Tuning a minibinder against a Neisseria OST-HTH/LOTUS domain protein

The target is an OST-HTH/LOTUS domain-containing protein from Neisseria, possibly a single domain of it, and the binder is a 75-residue minibinder. Every structure and binding effect described here is computed, and none is measured.

Target: MDSGSNHAAGTAPNSGIRKKTANELKCDTALMNLLREAIANCRDEDGWAPLSHVGKVINNQSSFDSRNYGYEKLGDLFRAIDIFETKLSENKSQLYVKNKRTK

Starting design: GIDDDEIIKLIEELIEAVKKYNDDDDTIVDNLYDAKDIYKNGSKEDLIRFLKKIYDDYPDLRKFISKFIKKLENA

The starting design meets the target mainly through its second helix. The binder's D30, D34 and D37 form salt bridges with a basic patch made of target K26, R36 and R101, although D37 also lies near the like charge of target D82. Binder Y33 leans on target R101, N31 hydrogen-bonds to target N33 and R36, and I38 rests against target N23, K26 and C27. From the third helix, F50 covers target C27 and T29, and D57 hydrogen-bonds to T29.

Each mutant carries replacements in the binder and is compared with the running best, initially the starting design.

Problem: What does D46S, in the third helix, do to binding?

Solution: Predicted binding is about the same. Neither aspartate nor serine keeps a steady contact with the target, which probably explains why removing the charge matters so little. The starting design stays.

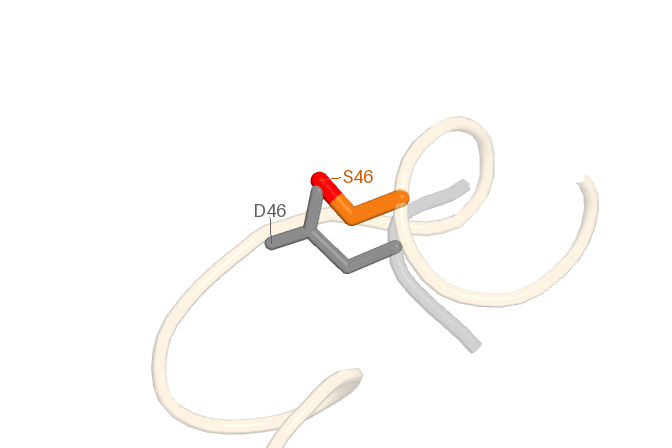
D46S, with no target residue near enough to draw; close-ups show the old side chain in gray, the new one in orange and target residues in blue. Dashes in these pictures mark polar contacts in a single prediction; only those that persist from model to model count as bonds in the text.

Problem: How does a mutant with G42P in a loop and F50A in the third helix fare?

Solution: It is predicted to bind worse and is set aside. G42 only grazes target N23, while F50 covers target C27 and T29. The mutant cannot be placed reliably on the target, so its contacts are unknown. Proline may strain the loop, or alanine may leave a gap.

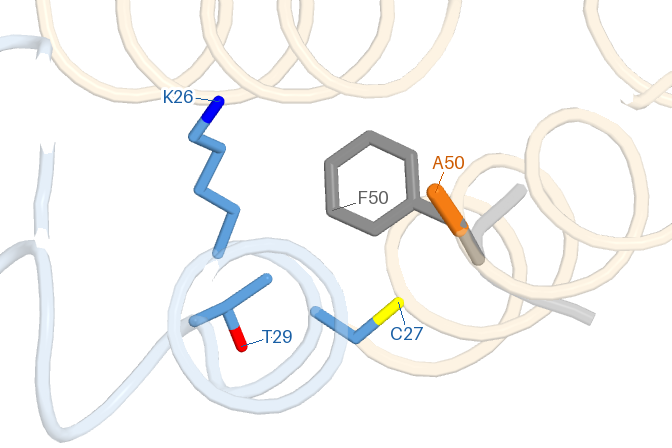
F50A beside target K26, C27 and T29.

Problem: What happens with D34Q, in the second helix?

Solution: The result is a predicted loss. D34 lies against target K26 and forms salt bridges with target R36 and R101. The mutant has no dependable binding geometry, plausibly because neutral glutamine can hydrogen-bond but cannot offset the arginines' charge. D34 stays.

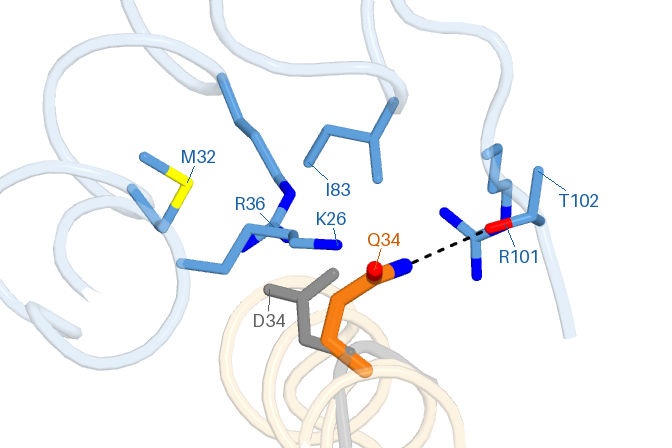
D34Q among target K26, R36 and R101.

Problem: One turn back along that helix, what is the effect of D30H?

Solution: This mutant is predicted to bind worse. D30 sits against target R36, pairs with its charge, and shares a hydrogen bond involving backbone with target R101. How the histidine mutant docks is uncertain. A bulkier, mostly neutral ring may fit poorly beside the arginines, and D30 is retained.

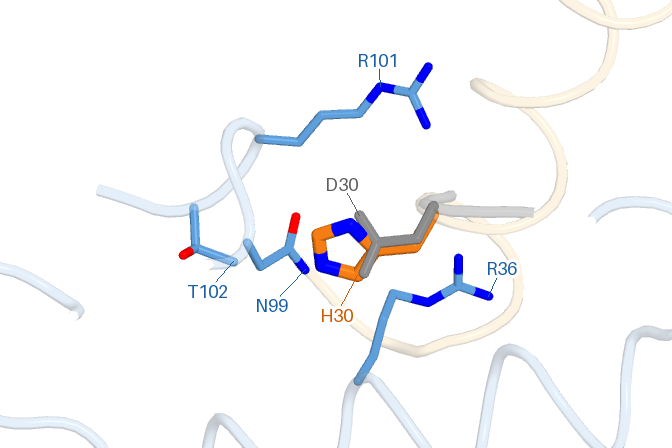
D30H near target R36 and R101.

Problem: What comes of N31Q together with I38W, both in the second helix?

Solution: The pair gives a predicted loss and is dropped. N31 touches target T29 and hydrogen-bonds to target N33 and R36, while I38 nestles against target N23, K26 and C27. No trustworthy complex emerges. Both side chains grow, so crowding is possible, but neither can be singled out.

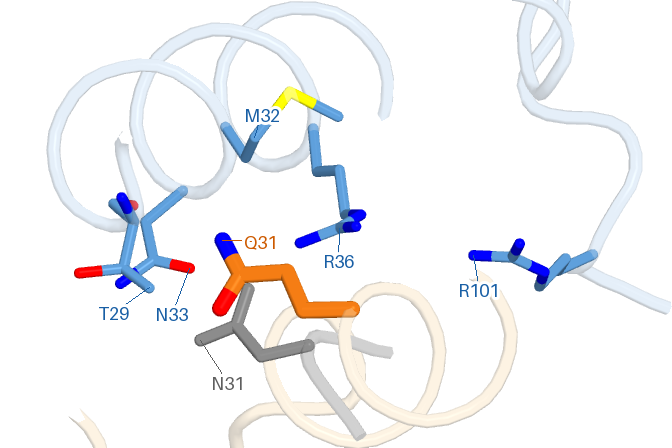
N31Q near target T29, N33 and R36, with the mutant laid onto the earlier design's pose.

Problem: How does D34W compare with the running best?

Solution: It is predicted to bind worse, and its placement is unresolved. Like glutamine, tryptophan cannot make the salt bridges of D34 to target R36 and R101. Such different replacements faring alike suggests that this position needs its negative charge, its small size or both. D34 remains.

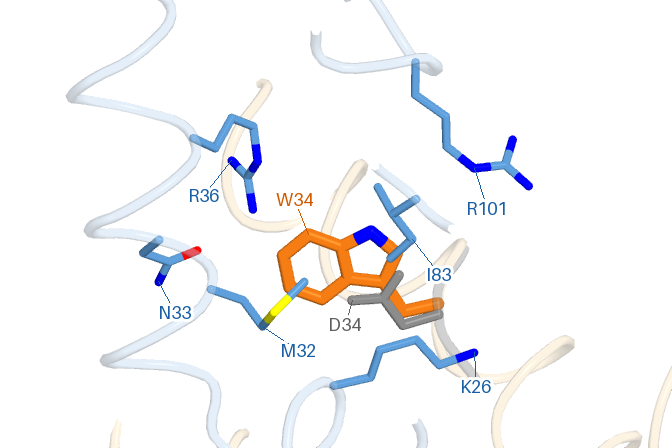
D34W among target K26, R36 and R101.

Problem: What follows from N31D in the second helix with K53M in the third?

Solution: A predicted loss follows, leaving the running best unchanged. Aspartate keeps the shape of N31 but loses the amide that can donate hydrogen bonds near target N33. Methionine removes the charge of K53, which only brushes target C27 and D28. Without a reliable model of the complex, either could be responsible.

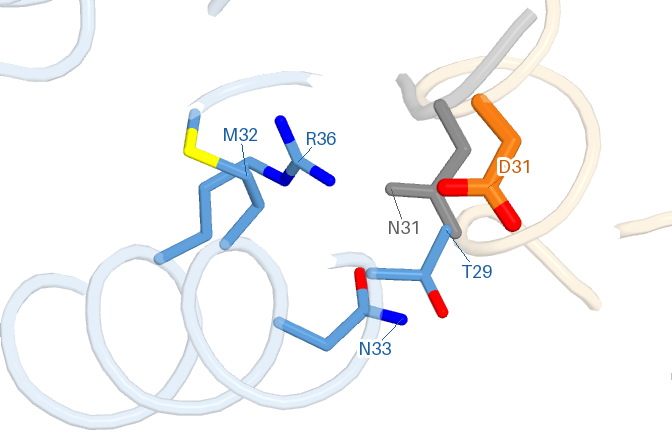
N31D beside target T29, N33 and R36.

Problem: What does shortening I38 by one carbon, with I38V, do?

Solution: The mutant is predicted to bind far better and becomes the running best. Valine keeps isoleucine's contacts, resting against target N23, K26 and C27 with a backbone hydrogen bond to N23. Elsewhere, binder N41 gains a backbone hydrogen bond to target N23, and F50 reaches target K26. Binder D34 and D37 lose their contacts with target K26, and D57 loses its bond to target T29. The smaller side chain may let the helix settle differently, though the contacts alone do not explain so large a gain.

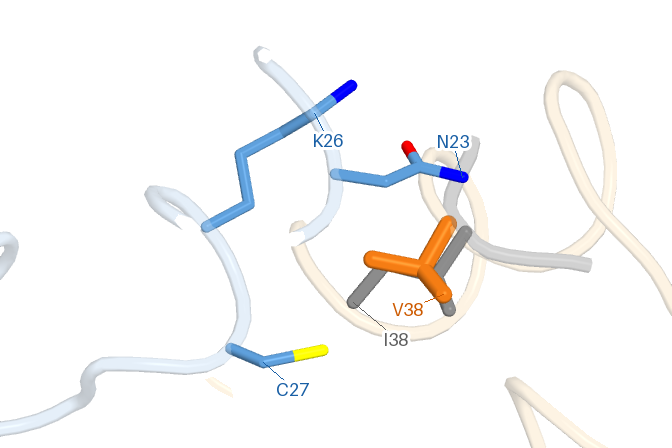
I38V against target N23, K26 and C27.

Problem: With V38 in place, what is the effect of K53N?

Solution: It brings a large predicted loss and is not kept. In the running best, K53 hydrogen-bonds to the backbone of target C27. The mutant cannot be positioned with confidence, so the cause is unclear, though this version of the interface may depend on lysine's reach or charge.

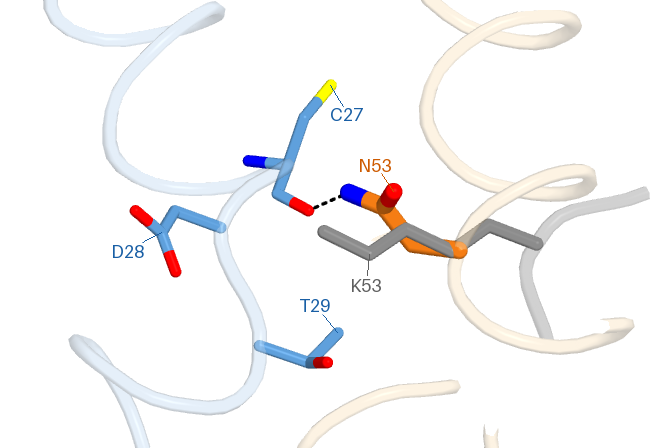
K53N near target C27, D28 and T29.

Problem: How does T27D, in the binder's second helix, change things?

Solution: The mutant is predicted to bind far worse. T27 scarcely meets target N33. Aspartate sits more firmly against it but brings a negative charge close to target E37. That repulsion likely outweighs the closer fit and the restored bond from binder D57 to target T29. T27 stays.

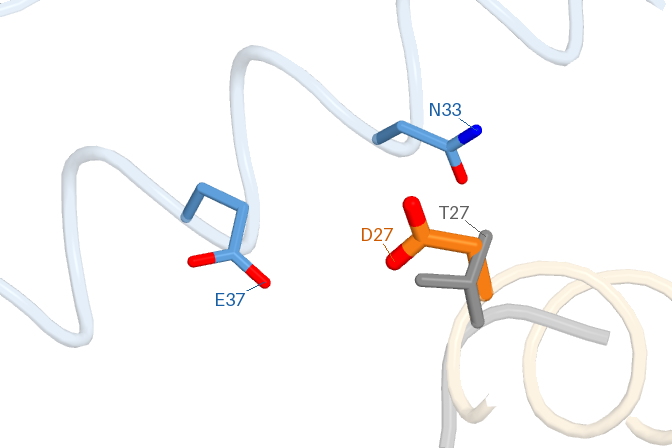
T27D beside target N33 and E37.

Problem: What about F50L, in the third helix?

Solution: This is a predicted gain, and L50 joins V38 in the running best. Phenylalanine spreads over target K26, C27 and T29, whereas leucine touches only C27. Meanwhile binder D37 recovers its salt bridge with target K26, and D57 its hydrogen bond to target T29. Leucine may preserve a useful nonpolar contact while giving these polar pairs room.

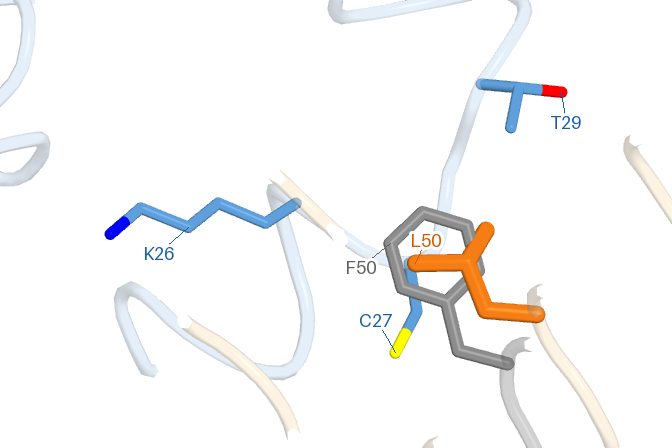
F50L beside target K26, C27 and T29.

Problem: How do G42H in the loop and I54N in the third helix fare together?

Solution: They give a large predicted loss and are discarded. G42 and I54 only skim target N23 and T29, respectively, and the mutant has no credible docked arrangement, so contacts explain little. Losing a flexible glycine or a hydrophobic helix residue could disturb the binder's own fold.

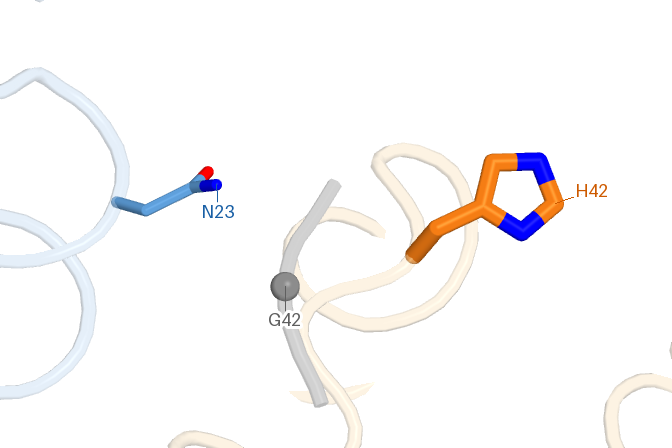
G42H near target N23.

Problem: What results from L50Y with D57E, both in the third helix?

Solution: This mutant is predicted to bind far worse, so L50 and D57 stay. Tyrosine touches target T29 as well as C27, and glutamate preserves the hydrogen bond to T29. However, binder V38 no longer rests against target N23, and N41 loses its bond to that residue. The added bulk may tilt the binder away from N23, though the replacements cannot be judged separately.

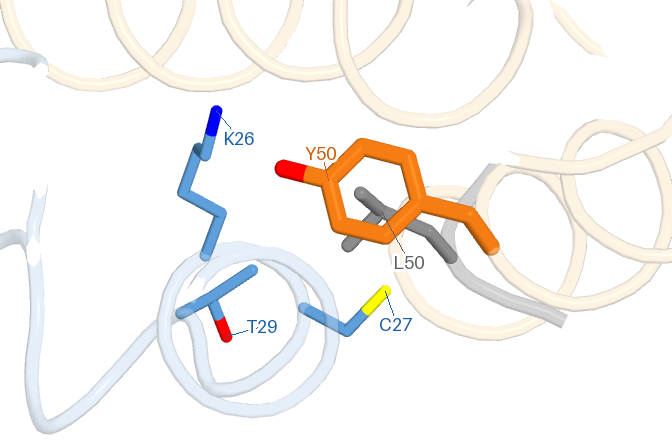
L50Y beside target K26, C27 and T29.

Problem: What do N31H in the second helix and R49I in the third do together?

Solution: The mutant is predicted to bind better, and both replacements enter the running best. Histidine keeps the hydrogen bond from N31 to target N33 and adds contact with target T29. R49 has no steady partner, while isoleucine just reaches target C27. The gain comes despite binder D30 losing its salt bridge with target R36, and this mutant alone cannot divide the credit.

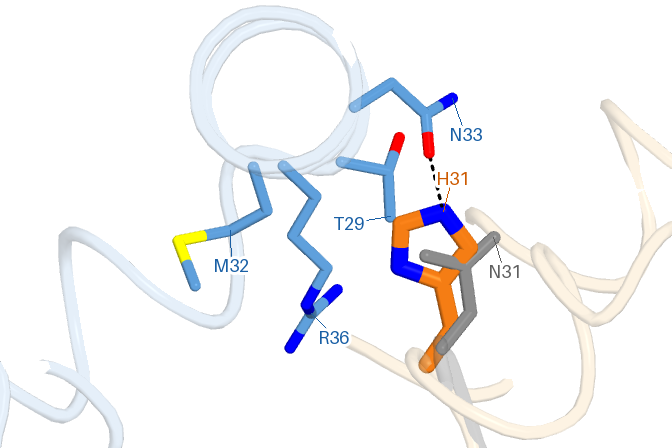
N31H beside target T29, N33 and R36.

Problem: What does K53N do now that H31, I49 and L50 are present?

Solution: Predicted binding is essentially unchanged, so K53 stays. Here lysine only grazes target C27 and T29, and asparagine hydrogen-bonds to the C27 backbone. Binder T27 gains contact with target N33, and D46 bonds to target N23 while N41 lets go of it. The earlier large loss may reflect a lysine hydrogen bond that this running best lacks: a replacement's effect depends on its surroundings.

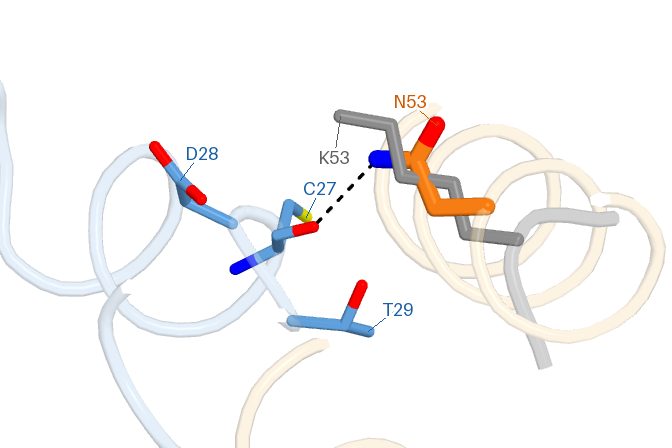
K53N near target C27, D28 and T29.

Problem: What happens when H31N restores asparagine while I49 remains?

Solution: The reversal is a predicted loss, and H31 stays. Asparagine still hydrogen-bonds to target N33 but lacks the contact with target T29. Binder D34 also slips off target K26, and the returning salt bridge between D30 and target R36 does not compensate. This isolates a benefit from histidine, probably its ring lying against T29, and leaves the value of I49 unsettled.

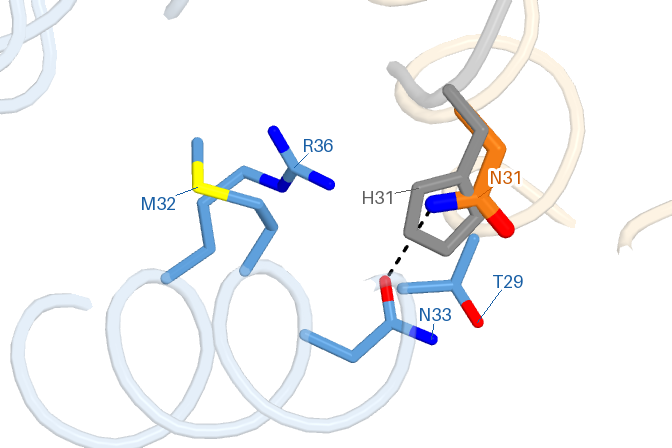
H31N beside target T29, N33 and R36.

The best design overall carries N31H, I38V, R49I and F50L. It is predicted to bind far better than the starting design, with a confidently modelled interface.

Final design: GIDDDEIIKLIEELIEAVKKYNDDDDTIVDHLYDAKDVYKNGSKEDLIILLKKIYDDYPDLRKFISKFIKKLENA

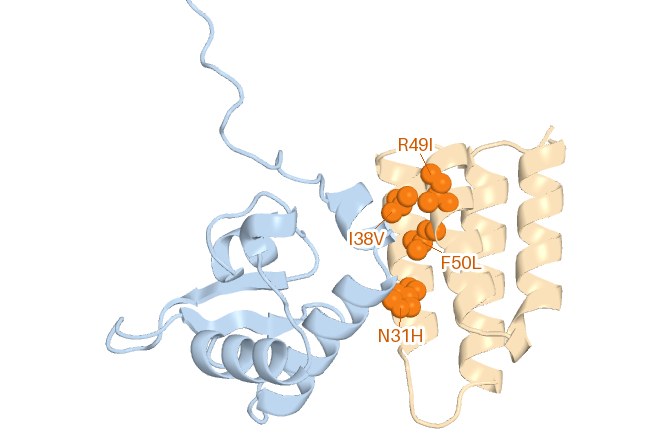
The final complex, with the target in pale blue, the binder in pale orange and side chains that differ from the start as orange spheres.

For this target, the predictions favor a second helix that presents aspartates at binder positions 30, 34 and 37 to target K26, R36 and R101, with direct evidence for keeping D30 and D34. They favor compact nonpolar side chains around target C27, namely valine at binder position 38 and leucine at 50, and a histidine at 31 that can both lie against target T29 and hydrogen-bond to target N33. Binder Y33, N41 and D57 complete the modelled interface at target R101, N23 and T29, respectively.

The predictions disfavor an acid at binder position 27, near target E37, and larger neutral residues at 30 or 34. Bulky rings at 38 or 50 also look unfavorable, as does replacing G42, although the evidence against W38 and the loop changes comes only from paired replacements.